Mutations in a nanobody designed against an ABM domain protein

The target is an ABM domain-containing protein from Ktedonobacterales.

Target sequence: MNITKVQYTVRAEYAAQNKANIDRVVSELRALQRTDLQYSVFVQDDGKTFIHLPRFASKEAEEVFSSLESFKTFVSELQASQPEVPPQAVHLSIVASTNDMLS

Starting nanobody, numbered sequentially rather than by an antibody scheme: QVQLQESGGGLVQAGGSLRLSCTASGRTDSIQEMGWFRQAPGKDREFVAAIMLLFGLTDNAGSVKGRFTISRDNAKNTVYLQMNSLKPEDTAVYYCAAGRPRPLRTKDDADYWGQGTQVTVSS

A model of the two together, with the target as the first chain:
Amino acid sequence: MNITKVQYTVRAEYAAQNKANIDRVVSELRALQRTDLQYSVFVQDDGKTFIHLPRFASKEAEEVFSSLESFKTFVSELQASQPEVPPQAVHLSIVASTNDMLS
Amino acid sequence: QVQLQESGGGLVQAGGSLRLSCTASGRTDSIQEMGWFRQAPGKDREFVAAIMLLFGLTDNAGSVKGRFTISRDNAKNTVYLQMNSLKPEDTAVYYCAAGRPRPLRTKDDADYWGQGTQVTVSS
């Protein structure tokens, strides 16, 4: 099972808009009521470094996520905002989890 | 191991368009970015475009910005390079590349390479 961590740092003036766009993605995902994907987004104490941890039980779940219009909008606007540190993806292997979807 | 297979190269007149495809197979769950590099005769391999597979974020070399568009279809493990407004200086062998831990921007960032597909742009 593989996890992809995505981390980036936005400009301070874009942080509030970034949070609003992420909230729209999460709201759309919740409306789908799926149990085969999990998506958590965190911000560091600087208020502008974001960490995304999307987890998918299948390629189908990943495709549902990547096809959301709210997600496409989030990505497009993030890119246009010219982040201070551009998004970087890191591959992670699960050592252990209490969540059956992740193991 | 990841295998990359390109298609879609060929001969085209200046101002024309081509679409390249690259399909990844094997242990594809470990790759994070895919992209394209090109090598003209007598030159080193240079970055053309890359896409981060999960987010779909793209970057293009300055020389192709506005003319080339990279996209992906994750269900098919395939990336595409749409090349519009082609110029003779775009003539090169185009290589698909894939990487794991860092953005694809230099040839040293790639973990895997395709065999290349020739694009020839005539006047």

All structures and binding effects described here come from computation, and none is a laboratory measurement.

1. The starting nanobody is the first parent, the design on which mutations are made and against which they are judged. T58A changes a CDR2 threonine whose backbone hydrogen-bonds to Gln79 in a target helix. Predicted binding is essentially unchanged, and the parent stays. Ala58 only grazes Gln79, and binder Pro103 loses its contact with target Gln88, so neither interaction seems decisive here.

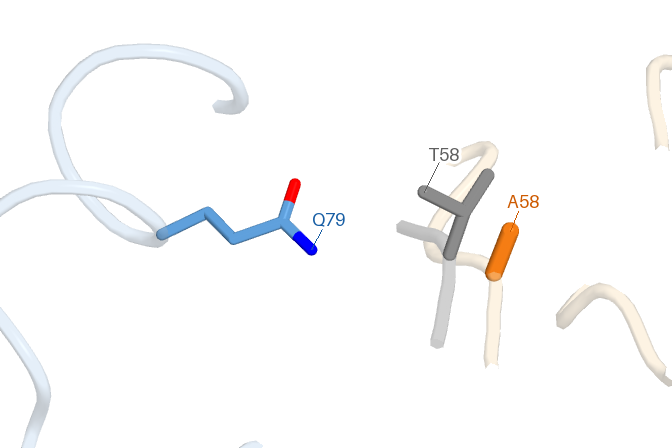
T58A beside target Gln79, with the old side chain gray, the new one orange and target residues blue. The close-ups each come from a single predicted structure, whose polar contacts are dashed; some don't hold up in repeat predictions, and the text doesn't count them.

2. L57I alters a CDR2 leucine that lies against target Val75 and Gln79 in a helix and Pro87 in a loop. There is no clear predicted gain or loss, and leucine is kept. Ile57 meets the same residues, which suggests that a nonpolar side chain of equal size can serve despite different branching.

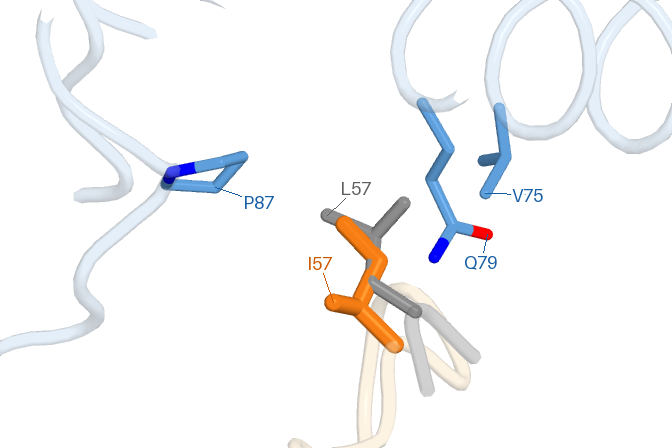
L57I with target Val75, Gln79 and Pro87.

3. T58N puts an amide on the CDR2 residue whose backbone bonds to target Gln79. The prediction is level with the parent, which is retained. Asn58 keeps the backbone bond and adds a side-chain hydrogen bond to Gln79. The new bond may do little more than replace bonds to water.

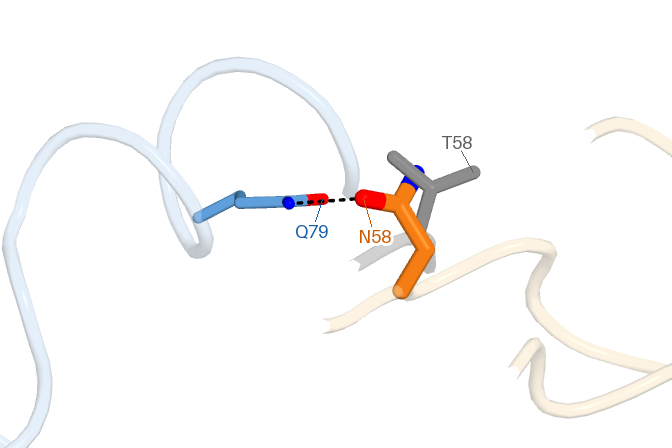
T58N next to target Gln79.

4. F55L replaces a CDR2 phenylalanine lodged between the target's strand residues Val6 and His52 and its helical Phe71, Phe74 and Val75. A large predicted loss follows, and the mutation is dropped. The design has no reliably modelled position on the target, so its contacts cannot be read. Leucine is nonpolar too, so this largely aromatic pocket probably needs the size and flat shape of the ring.

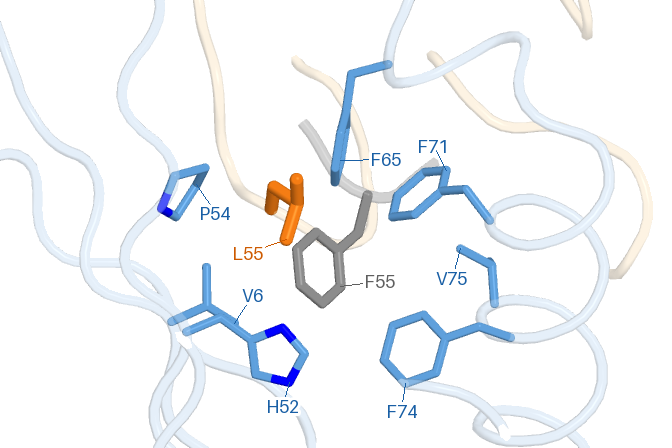
F55L among target Val6, His52, Phe71, Phe74 and Val75.

5. In CDR1, D29F replaces an aspartate that only brushes target Asn2 and His91. The predicted effect is neutral, leaving the parent in place. Phe29 rests against Asn2, while binder Leu54 loses contact with target Phe56. A ring at this apparently peripheral site may bury too little surface to matter.

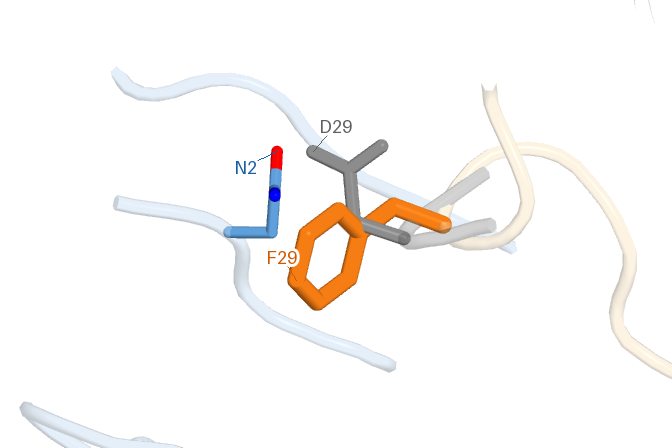
D29F beside target Asn2.

6. S30Q+F55D changes CDR1 Ser30, which has no persistent target contact, and Phe55, which occupies the aromatic pocket. The pair brings a large predicted loss and is discarded. No dependable binding geometry emerges. Burying a carboxylate among nonpolar groups is the likely cost, although the two mutations are not separated.

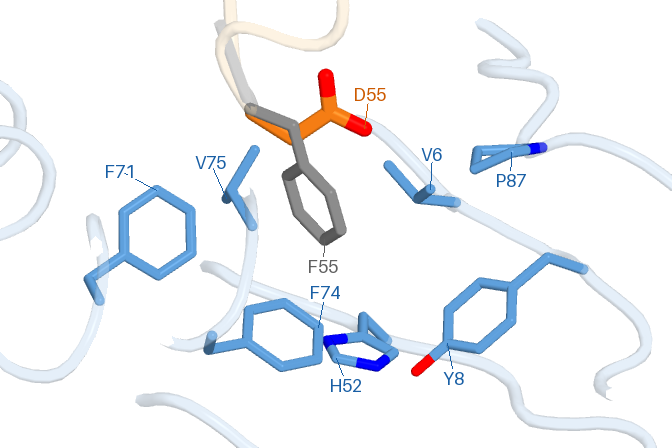
F55D overlaid on the parent's pose, near target Val6, His52, Phe71, Phe74 and Val75.

7. L57V shortens the CDR2 side chain that reaches target Val75, Gln79 and Pro87. The result is a predicted loss, so Leu57 remains. The modelled complex is too uncertain to give contacts. Isoleucine shares valine's branching and is tolerated, which points to lost reach or volume as the cause.

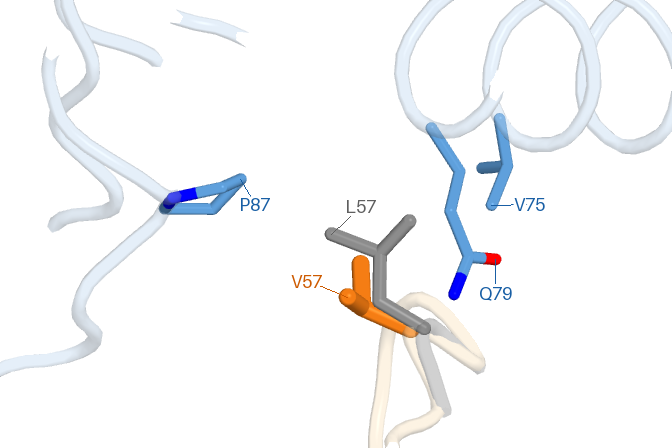
L57V placed on the parent's pose, with target Val75, Gln79 and Pro87.

8. L54I+F55S changes adjacent CDR2 residues. Binder Leu54 lies against target Thr4, Pro54, Phe56 and Glu62, next to the pocket that holds Phe55. This design shows a large predicted loss and is set aside. It cannot be placed with confidence. Serine would leave the pocket mostly empty, which could explain the result, and the effect of Ile54 alone is unknown.

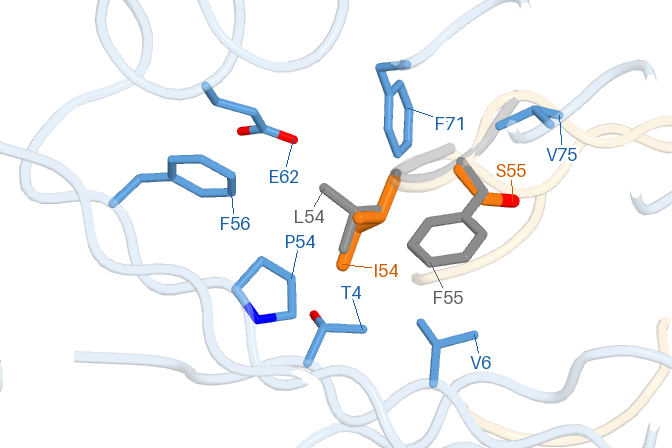
L54I+F55S on the parent's pose, with target Thr4, Val6, Pro54, Phe56, Glu62 and Phe71.

9. F55Q+L57P replaces both the binder's pocket ring and the leucine against target Val75, Gln79 and Pro87. The predicted loss is large, and the parent stands. The model settles on no convincing complex. Glutamine is polar, while proline has less reach than leucine and constrains the backbone, so either may contribute.

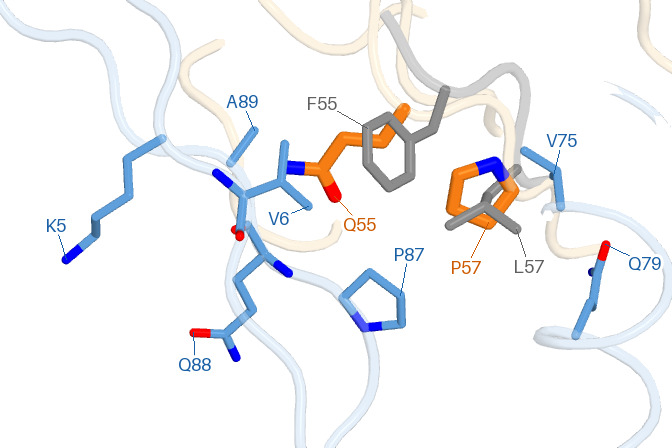
F55Q+L57P superimposed on the parent's pose, with target Val6, Val75, Gln79 and Pro87.

10. P101D changes a CDR3 proline in slight contact with Ala89 on a target strand. It yields a predicted gain, and this design becomes the parent. Asp101 merely skims target Ala89 and Val90, so the contacts do not explain the result. Removing the proline ring may let the loop adopt a more suitable shape.

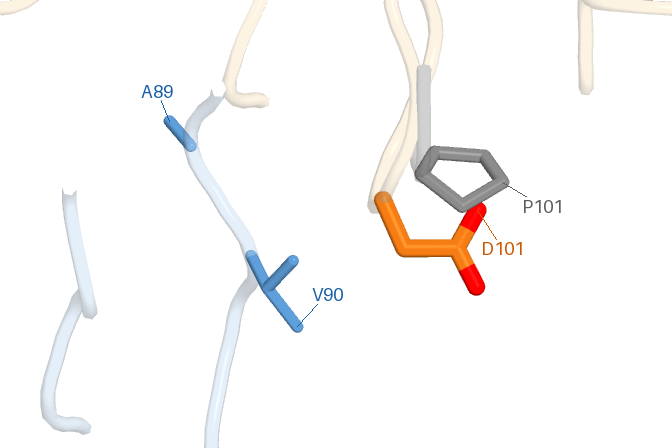
P101D near target Ala89 and Val90.

11. D29F is now made in the parent carrying Asp101, where CDR1 Asp29 still grazes target Asn2 and His91. Predicted binding holds steady, and the mutation is not kept. Phe29 now presses against both residues. As in design 5, added contact at this site appears to be worth little.

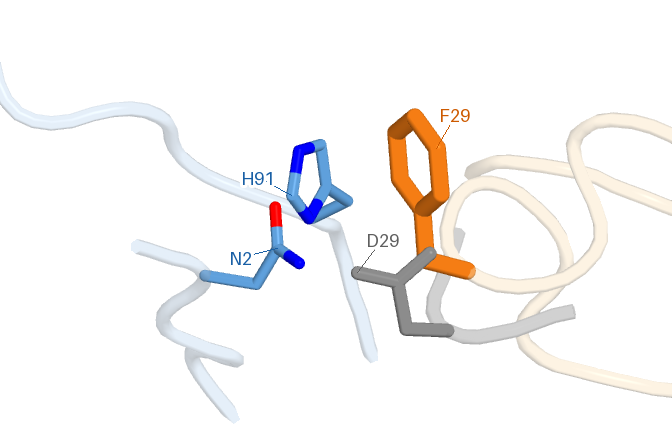
D29F with target Asn2 and His91.

12. Q32E+M52I spans two loops. Gln32 in CDR1 hydrogen-bonds to target Thr4 and lies against Ala89, Val90 and His91, while Met52 in CDR2 touches target Val6, Pro87 and Ala89. A large predicted gain makes this design the parent. Glu32 hydrogen-bonds to both Thr4 and His91, and Ile52 adds target Gln88 to methionine's contacts. Elsewhere, binder Glu33 bonds to the backbone of target Ala89, and binder Leu57 and Asp59 reach target Leu78 and Pro86, respectively. A carboxylate plausibly suits the hydroxyl and imidazole donors, and the stiffer isoleucine may seat better against the strands. This design alone cannot divide the credit.

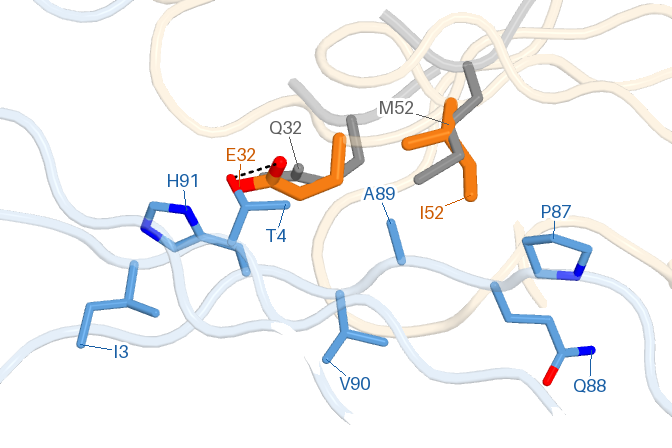
Q32E+M52I with target Thr4 and the stretch from Pro87 to His91.

13. F55W enlarges the CDR2 ring, which in this parent touches target Val6, His52, Phe71 and Phe74. The outcome is a large predicted loss, and phenylalanine stays. Trp55 keeps those partners and adds target Tyr8 and Val75. However, binder Ile52 parts from target Val6 and Gln88, and binder Glu33 loses its bond to Ala89. The bulkier ring seems to win its contacts by displacing other parts of the interface.

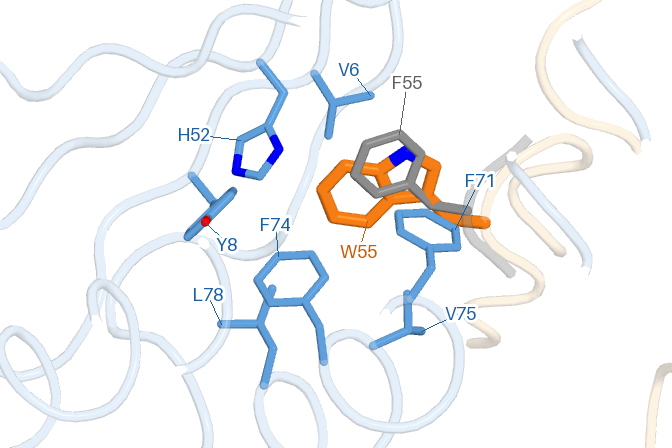
F55W among target Val6, Tyr8, His52, Phe71, Phe74 and Val75.

14. F55Y+L57D adds a hydroxyl to the binder's pocket ring and puts a charge where Leu57 meets target Val75, Leu78, Gln79 and Pro87. Together they give a large predicted loss, and neither is retained. No trustworthy arrangement is found. Both bring polar groups to mostly nonpolar surfaces, probably at a cost in shed water, but their shares are unknown.

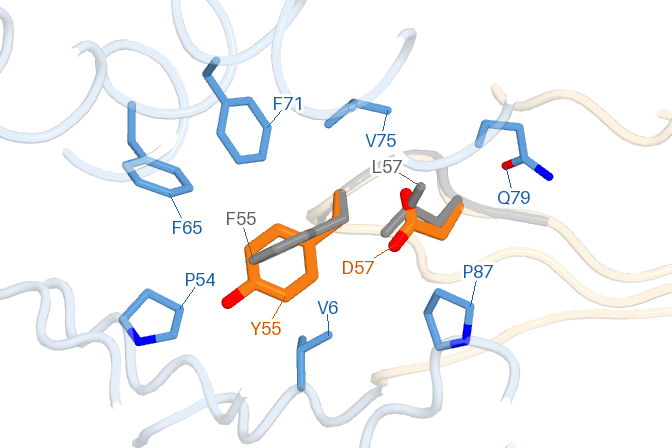
F55Y+L57D laid over the parent's pose, with target Val6, Phe65, Phe71, Val75, Gln79 and Pro87.

15. P103G removes a CDR3 proline ring that rests on target Gln88 and Val90. The design registers a predicted gain and takes over as parent. Gly103 touches the strand only lightly, but the backbone of binder Arg102 now hydrogen-bonds to Gln88. Binder Glu33 also settles against target Ala89, while binder Arg100 loses its packing against His91. Glycine's flexibility may let the neighboring backbone follow the strand more closely.

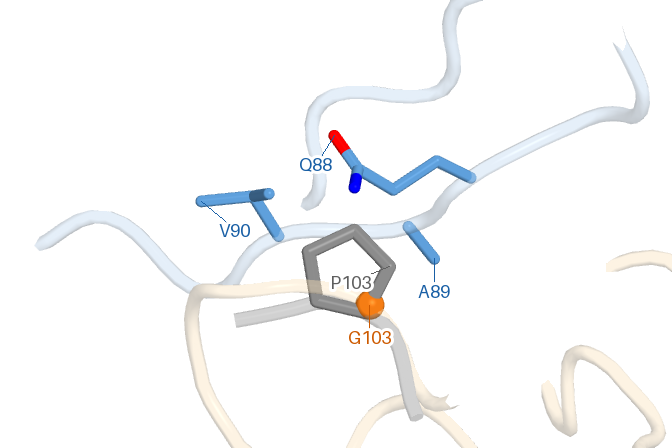
P103G beside target Gln88, Ala89 and Val90.

16. I52M restores the original methionine in CDR2, where Ile52 contacts target Val6, Pro87, Gln88 and Ala89. The reversal causes a large predicted loss, so isoleucine is kept. Met52 touches the same residues, yet binder Glu33 and Arg105 lose their bonds to the target backbone at Ala89 and Pro87. New contacts, including bonds from framework Asn74 and Asn77 to target Lys59, do not compensate. Ile52 thus matters in its own right in this parent, perhaps by positioning the binder for those backbone bonds.

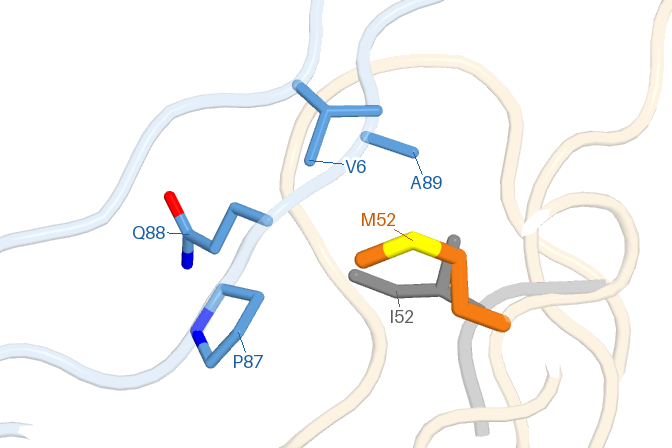
I52M with target Val6, Pro87, Gln88 and Ala89.

17. I52K+F55I changes the CDR2 isoleucine lying on target Val6 and Pro87 to Ala89, along with the ring in the aromatic pocket. A large predicted loss leaves the parent unchanged. The binding geometry is unresolved. Lysine would bring charge to a largely nonpolar patch and isoleucine lacks the flat ring, so both may be at fault.

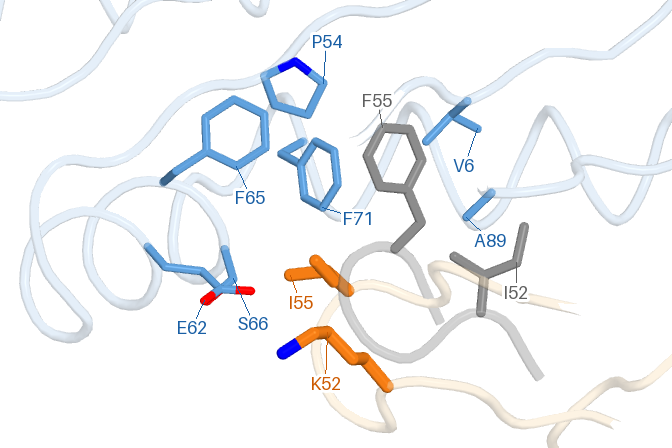
I52K+F55I on the parent's pose, with target Val6, Pro54, Phe65, Phe71 and Ala89.

The best design overall is design 15, which carries Q32E+M52I+P101D+P103G. It shows a large predicted gain over the start, and its interface is modelled with confidence.

Final sequence: QVQLQESGGGLVQAGGSLRLSCTASGRTDSIEEMGWFRQAPGKDREFVAAIILLFGLTDNAGSVKGRFTISRDNAKNTVYLQMNSLKPEDTAVYYCAAGRDRGLRTKDDADYWGQGTQVTVSS

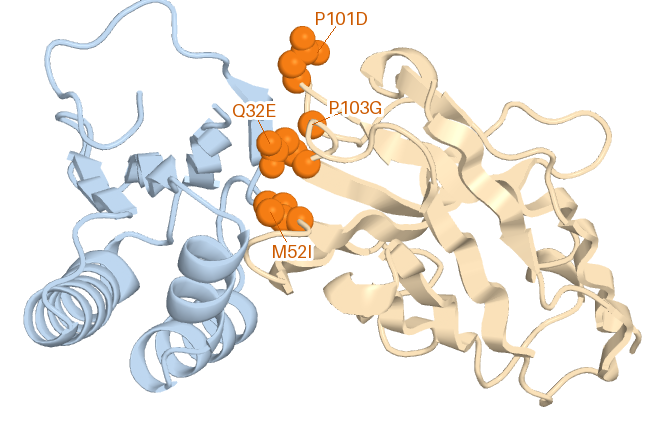
The final complex, with the target pale blue, the binder pale orange and side chains that differ from the start as orange spheres.

Against this target, the predictions favor a closely fitted nonpolar core in CDR2. Binder position 55 calls for phenylalanine in the pocket formed by target Val6, His52, Phe71 and Phe74. Position 52 prefers isoleucine to methionine, and position 57 needs the bulk of leucine or isoleucine between the target helix and Pro87. Binder Leu54 also contacts the target, though it is never varied alone.

Around that core, they favor hydrogen bonds along the target from Pro87 to His91. Binder Glu32 links Thr4 and His91, the side chains of Glu33 and Arg105 engage the target backbone, and Arg100 and Arg102 bond through their own backbones. In CDR3, aspartate at 101 and glycine at 103 are preferred to proline.

A ring at binder position 29 or an amide at 58 offers no predicted benefit. The changes to avoid are shrinking or enlarging Phe55, shortening Leu57, returning to Met52 and, on the evidence of paired mutations, placing polar or charged groups at 52, 55 or 57.